# Fitting a minibinder to an archaeal ParB/Sulfiredoxin domain protein

A tryptophan on a loop, its broad ring within reach of a binder, was the most distinctive residue of this site. Around it lay lysines and arginines, a helix carrying a methionine and another tryptophan, and a pair of adjacent prolines. The target was an archaeal ParB/Sulfiredoxin domain-containing protein, possibly just one domain of it, and the binder was a 93-residue minibinder.

Target sequence: MWGDESVSLVPVEWLKAHEEVRVRGRDKLLEMTKKWGGFTKPLIVDKKTGSLLDGHHRHSVACLLNLNSVPAICVDYFSDESIIVETWPNSELEEISKKDVVDMSMSGELYPPKTSRHIFSYDIPPIFISLDALR

Starting binder: MIKLDAKKIRKAFIKDAKKDLKEEPGLDSEDLVEYFFADNPDLHGAGVERIIELEDFFIKELSDVDFSNVLQSIIKVLESDEFLDKFEKYVNQ

Co-folded model of the target and the binder:
């Protein structure tokens, strides 16, 4: 159940993306992050591999700002059966598994935007973590 | 603090959603909410904590149920009496 997980700061260099960001959305998030001075949502990451499950735009923003860490919820991706991954309706892939996500994150390549869609059964309330805390 | 106008915010959101989808067809409702609040980080002087709360409110109210027709789905929700009633009570609490 989600209530046992807490937001922690994880190293940016440990995170492994599996999907391209949309530049327009990334740039808007960058400007908002700078204006507000912090992150408003945690990333979601597999605790065993560092594979990103949610938060690719926030990860990209952290890289552009040269941050050392990001706020993240670390899950046991393969053990948590409540976490579902599927393809988006118009993606090039017909199916996607958790193994496919992690394999892509380890490959050094990226799916196109809007390929994978993660569904979490828990409510993730908004946060505020200052950029100063992430440097 | 400045009193927020629910009908004005709703109108601005729908206007921005139409523009954003025209420029980038494939955005879902969460993208559109995030774009709106990123483009309006001050939202009439509401303050950062209030903007974060409003963003979360919109994301939850516009949960993605029909990816094939995002614009019609969000307008159906936002223009409903139920939404407006809920939002007017929420926006200045």
């Amino acid at each position: 159940m989600w209530g046992d997980e807490s937001v922690s700061l994880v190293p940016v260099e440990w995170l492994k993306a599996h999907e391209e960001v949309r530049v327009r959305g990334r740039d808007k998030l960058l400007e908002m992050t700078k204006k507000w001075g912090g992150f408003t949502k945690p990333l979601i990451v597999d605790k065993k591999t560092g594979s990103l499950l949610d938060g690719h735009h926030r990860h990209s923003v952290a890289c552009l700002l040269n941050l050392n860490s990001v706020p993240a919820i670390c899950v046991d991706y393969f053990s948590d059966e409540s976490i579902i991954v599927e393809t988006w309706p118009n993606s090039e892939l017909e199916e996607i598994s958790k193994k496919d996500v992690v394999d892509m994150s380890m490959s050094g390549e990226l799916y196109p935007p809007k390929t994978s869609r993660h569904i979490f059964s828990y409510d993730i309330p908004p946060i505020f973590i200052s950029l100063d805390a992430l440097r | 603090m400045i009193k927020l106008d629910a009908k004005k915010i709703r109108k601005a959101f729908i206007k921005d959603a139409k523009k954003d989808l025209k420029e980038e067809p494939g955005l879902d409702s969460e993208d559109l909410v995030e774009y709106f609040f990123a483009d309006n980080p001050d939202l009439h002087g509401a303050g950062v904590e209030r903007i974060i709360e409003l963003e979360d409110f919109f994301i939850k109210e516009l949960s993605d149920v029909d990816f094939s027709n995002v614009l019609q789905s969000i307008i159906k929700v936002l223009e409903s009496d139920e939404f407006l009633d809920k939002f007017e009570k929420y926006v200045n609490q």

A script chose the replacements, making each candidate from the running best and comparing the two. All structures and binding effects here were model predictions, and experiments might tell a different story.

## 1. Positions 23 and 35

The first candidate combined E to W at position 23 with Y to T at position 35, and was strongly disfavored by the calculation. In the starting design, binder E23 formed a salt bridge with target R24. Binder Y35, on the second helix, lay against target R24, G25 and K28 and hydrogen-bonded to the backbone of G25.

The variant could not be placed reliably on the target. Tryptophan lacks the negative charge and threonine lacks the ring's reach, so either could have been responsible. The starting design remained the running best.

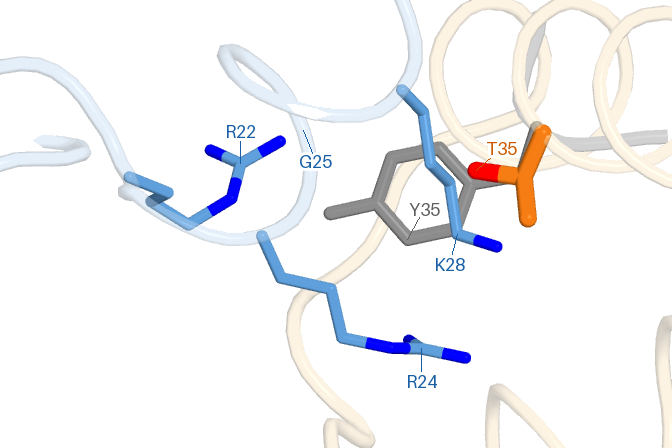
Y to T at position 35, overlaid on the earlier pose near target R22, R24, G25 and K28, with the old side chain gray, the new one orange and target residues blue. In every panel, a dashed line is a polar contact in that particular model; only those that persist from model to model count as bonds in the text.

## 2. Position 67

F to Y at position 67 left predicted binding about the same. The binder's phenylalanine, on a loop, rested against target W88 and R117. Tyrosine kept those contacts and also reached P89, but its hydroxyl found no hydrogen-bond partner on the target. The two rings seemed interchangeable in this setting, and phenylalanine stayed.

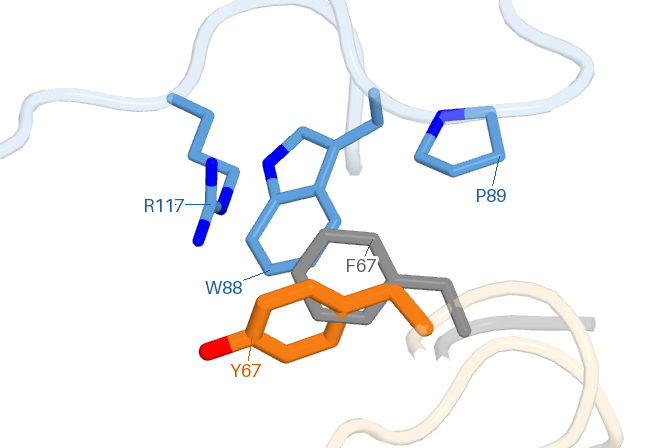
F to Y at position 67, beside target W88, P89 and R117.

## 3. Position 49

E to L at position 49 was predicted to weaken binding sharply. This glutamate, on the binder's third helix, had no lasting contact with the target, yet the leucine variant had no dependable bound structure. The contacts did not explain the loss, though removing a negative charge may have mattered against such a basic site. The replacement was dropped.

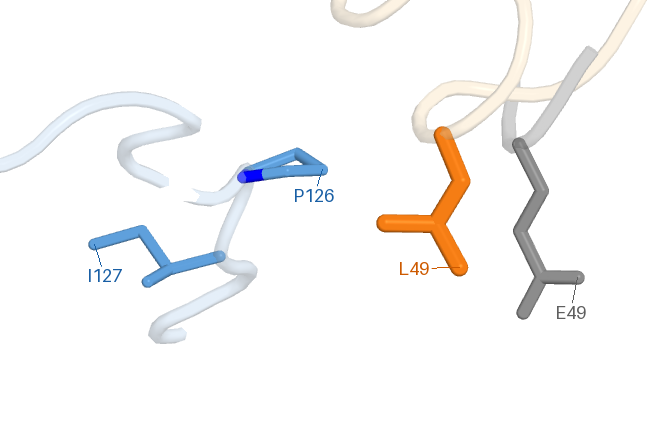
E to L at position 49, with target P126 and I127.

## 4. Positions 41 and 67

The calculation favored P to S at position 41 together with F to Q at position 67. Binder P41, on the third helix, had simply leaned on target K35. Serine hydrogen-bonded to K35, touched target M32 and W36, and made a backbone hydrogen bond to W36. Unlike proline, it has both a hydroxyl and a backbone NH to offer. At position 67, glutamine traded the ring's contacts with target W88 and R117 for one with P89.

Elsewhere, binder E30 switched its salt bridge from target K41 to K114, and binder L27 and D28 settled against target R22 and K114, respectively. Binder E34 lost target K41, and binder D56 lost target P126. Neither replacement could be credited alone, and both entered the new running best.

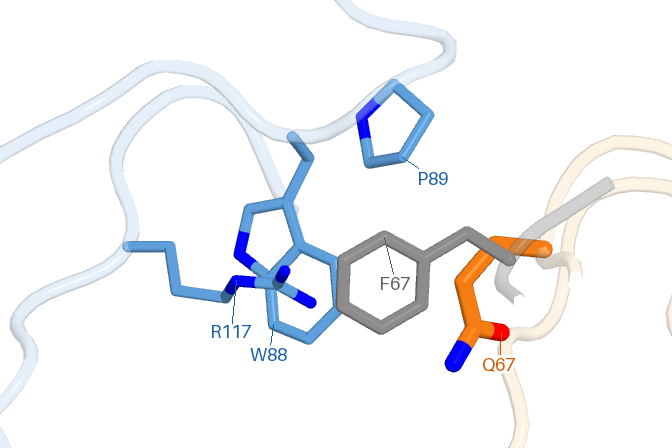
F to Q at position 67, near target W88, P89 and R117.

## 5. Position 68

S to P at position 68 was disfavored by the calculation. The binder's loop serine only grazed target N90, and proline made no consistent contact. So small a loss hardly explained the result. Proline restricts the backbone, and it may have distorted the loop that also carried binder Q67. Serine was retained.

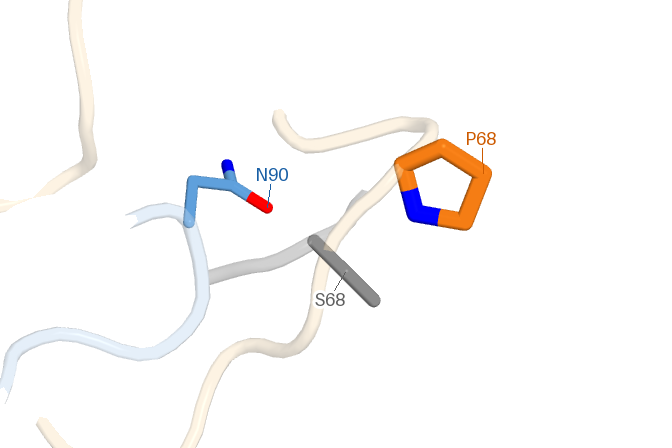
S to P at position 68, with target N90.

## 6. Position 28

D to N at position 28 was predicted to strengthen binding, and became part of the running best. The aspartate, in the loop before the binder's second helix, had formed a salt bridge with target K114. Asparagine gave up the bridge but stayed against K114 and also contacted target W88.

Meanwhile, binder D31 drew close to K114, binder E34 gained a salt bridge to it, and binder D56 paired with target K41. With other acids available for K114, a neutral amide may have eased the crowding of negative charge while sitting more comfortably beside the tryptophan.

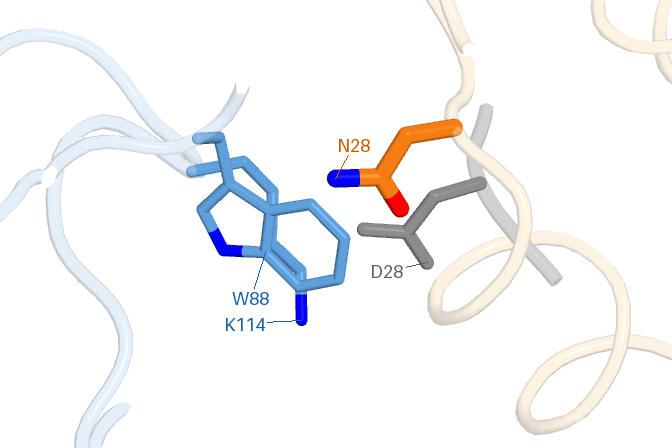
D to N at position 28, beside target W88 and K114.

## 7. Position 88

With E to I at position 88, predicted binding was essentially unchanged. This position lay on the binder's sixth helix, and neither side chain engaged the target, which probably explained the indifference. The running best kept its glutamate.

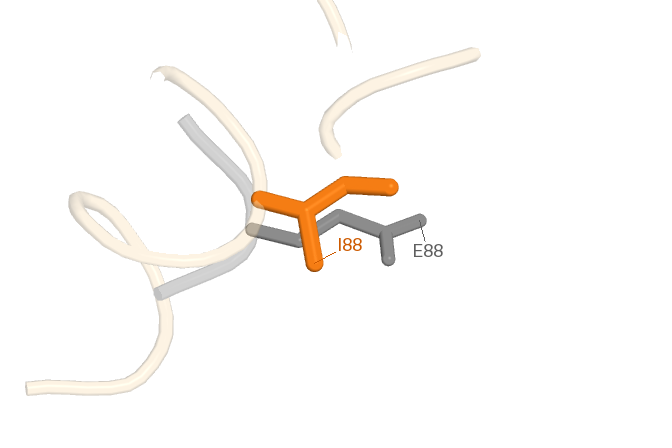
E to I at position 88, with no target residue close enough to be drawn.

## 8. Position 45

G to M at position 45 was neither favored nor disfavored by the calculation. Although it sat on the binder's third helix, near residues that met the target, methionine made no more contact than glycine had. The added bulk apparently found nothing to grip, and it was not carried forward.

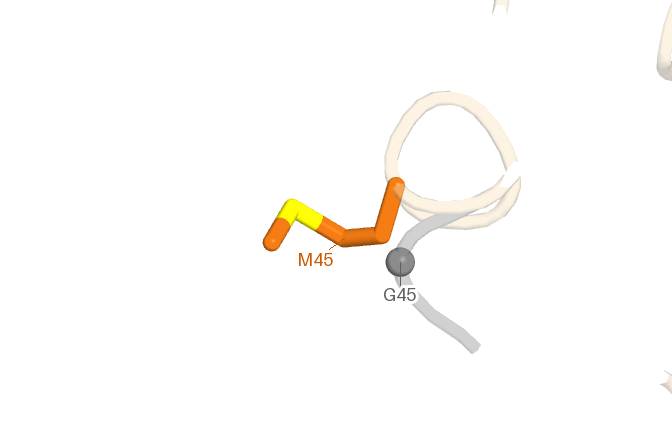
G to M at position 45, with no target residue near enough to show.

## 9. Position 51

I to G at position 51 was favored by the calculation. The isoleucine, in a binder loop, had rested on target W36, whereas glycine only brushed target P125 and P126. Binder S41 and V48 also stopped leaning on W36, and binder D20 lost its salt bridge to target R24.

In exchange, binder H44 came against target M32 and hydrogen-bonded to T40, and binder E30 fitted against target K114. Removing a branched side chain and loosening the loop may have let the third helix sit differently. This candidate became the running best.

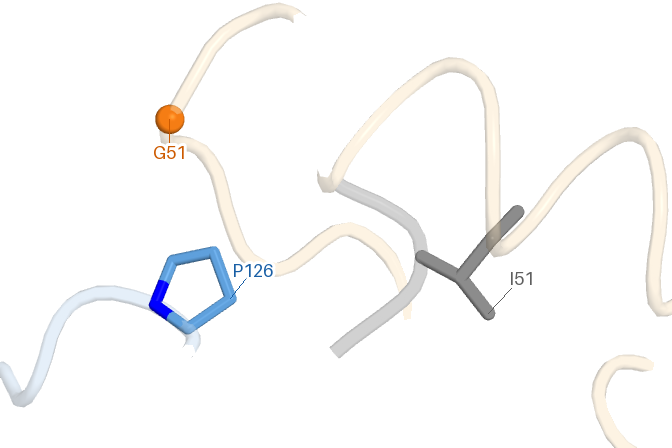
I to G at position 51 near target P126, with the old binder overlaid on the new pose.

## 10. Position 24

Y in place of glutamate, that is, E to Y at position 24, was predicted to weaken binding greatly. Binder E24 reached from a loop to form a salt bridge with target R24. With tyrosine there, the calculation found no trustworthy binding arrangement. A neutral ring cannot supply that charge pairing, which was a likely reason, and the glutamate stayed.

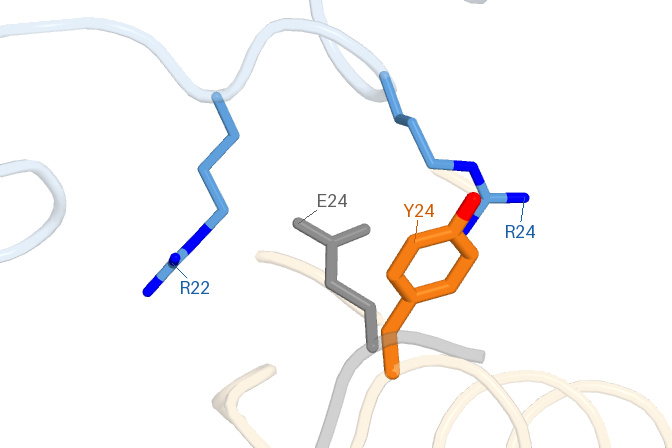
E to Y at position 24, overlaid on the earlier pose beside target R22 and R24.

## 11. Position 67

The calculation strongly disfavored Q to Y at position 67. Binder Q67 by now touched both W88 and P89 of the target, while the tyrosine variant's placement was too uncertain to interpret.

Tyrosine had been tolerated here in candidate 2, so the ring was not inherently unsuitable. Binder positions 28, 41 and 51 had since changed, and the adjusted interface may no longer have accommodated it. Glutamine was kept.

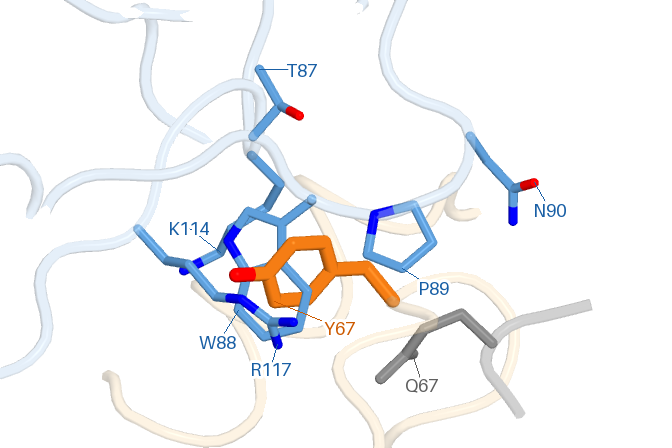
Q to Y at position 67, overlaid on the earlier pose among target W88, P89, N90, K114 and R117.

## 12. Position 53

E to D at position 53 made little difference to predicted binding. The binder's loop glutamate lay against target P126, and the shorter aspartate instead formed a salt bridge with target K41. Binder D56 lost its own bridge to K41 and ended up near the like-charged target D123, while binder V48 touched target T40. The lysine had in effect swapped partners, plausibly for no net gain, and the running best stood.

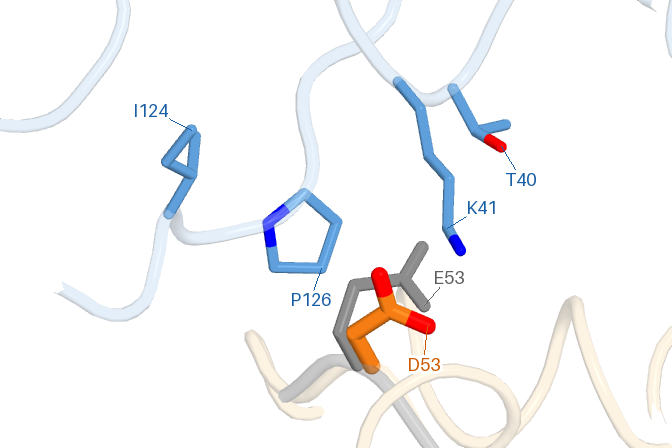
E to D at position 53, with target T40, K41, I124 and P126.

## 13. Position 35

Y to R at position 35 was predicted to weaken binding. Arginine still lay along target R24, G25 and K28, but it lost the tyrosine's hydrogen bond to the G25 backbone and brought a positive charge among basic residues.

Binder E24 also lost its bridge to target R24, and binder D56 left target K41 for the neighborhood of I124 and the like-charged D123. Covering the same surface was apparently not enough, and the replacement was discarded.

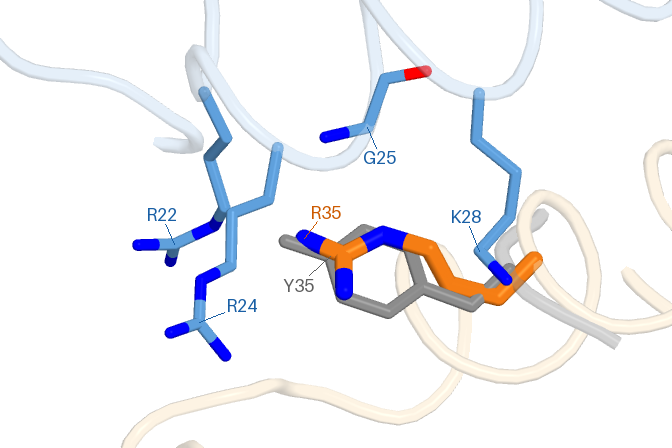
Y to R at position 35, near target R22, R24, G25 and K28.

## 14. Positions 24 and 34

Pairing E to R at position 24 with E to F at position 34 was heavily disfavored by the calculation. Binder E24 had bridged to target R24, and binder E34, on the second helix, to target K114. The variant yielded no reliable complex.

One replacement reversed a charge facing an arginine, and the other removed a partner for a lysine. The first fitted the lesson of candidate 10, but their shares could not be separated. Both glutamates remained.

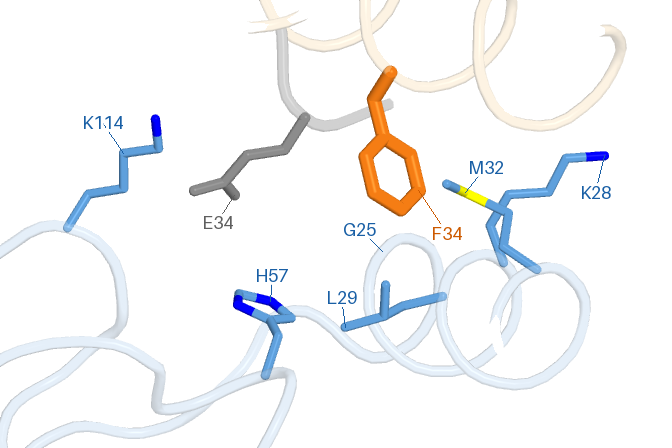
E to F at position 34, with target K28, L29, M32, H57 and K114.

## 15. Position 37

Predicted binding held steady after F to L at position 37. On the binder's second helix, both hydrophobic side chains only skimmed target M32, so the ring seemed to contribute little to the interface. Binder V48 gained a contact with target T40 without evident benefit, and phenylalanine was retained.

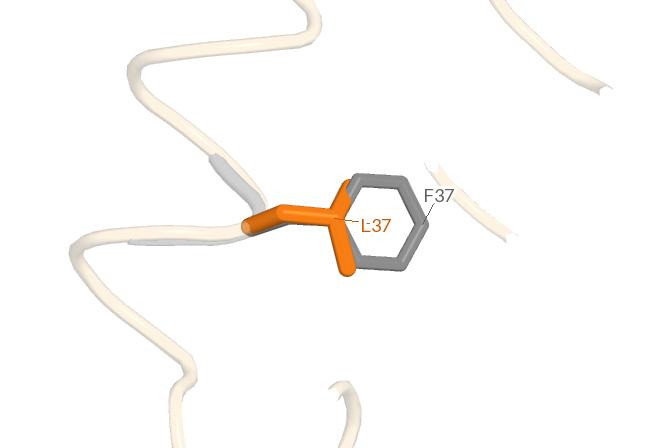
F to L at position 37, with no target residue within drawing distance.

## 16. Position 35

Y to E at position 35 was predicted to weaken binding severely. Glutamate formed salt bridges with target R22 and K28 and still lay against K28, but gave up the tyrosine's contacts with R24 and G25, including the backbone hydrogen bond.

Binder E24 gained a bridge to target R22, and binder E53 touched target K41. However, binder E30 and E34 both lost target K114, and binder D56 approached the like-charged target D123. Since both charges fared worse than tyrosine here, its flat ring and hydrogen bond probably mattered more than charge pairing. The replacement was not kept.

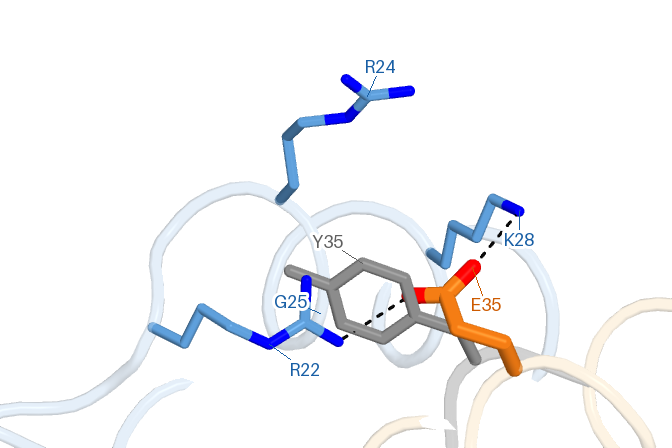
Y to E at position 35, beside target R22, R24, G25 and K28.

## The resulting design

The best design overall was candidate 9, carrying D to N at position 28, P to S at position 41, I to G at position 51 and F to Q at position 67. The calculation strongly favored it over the starting design and modelled its interface with confidence.

Final binder: MIKLDAKKIRKAFIKDAKKDLKEEPGLNSEDLVEYFFADNSDLHGAGVERGIELEDFFIKELSDVDQSNVLQSIIKVLESDEFLDKFEKYVNQ

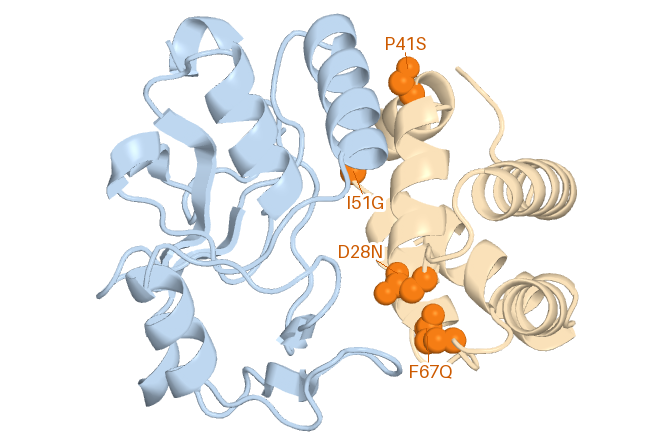
The whole final complex, with the target pale blue, the binder pale orange and the side chains that differ from the start as orange spheres.

## What this target wants from a binder

The predictions favored acidic side chains facing the target's basic residues: binder E23 and E24 at target R24, D31 at R22 and K114, and E30 and E34 at K114. Binder D39, D42 and the E55/D56 pair likewise met target K28, K35 and K41, respectively, though most of these acids were never tested individually. At binder position 35, tyrosine was preferred, lying across target R24, G25 and K28 and hydrogen-bonding to the G25 backbone.

Beside target W88, the calculation favored neutral amides: asparagine at binder position 28 and, in the later designs, glutamine at 67. It also favored glycine at 51, with binder H44 meeting target M32 and T40. Serine at binder position 41 offered a hydrogen bond to target K35, although its benefit was never isolated.

The predictions argued against losing the acid at binder position 24, putting either charge at 35, leucine at 49, proline at 68, or tyrosine at 67 once the surrounding interface had changed. Hydrophobic replacements at 37, 45 and 88, which hardly reached the target if at all, brought no predicted gain.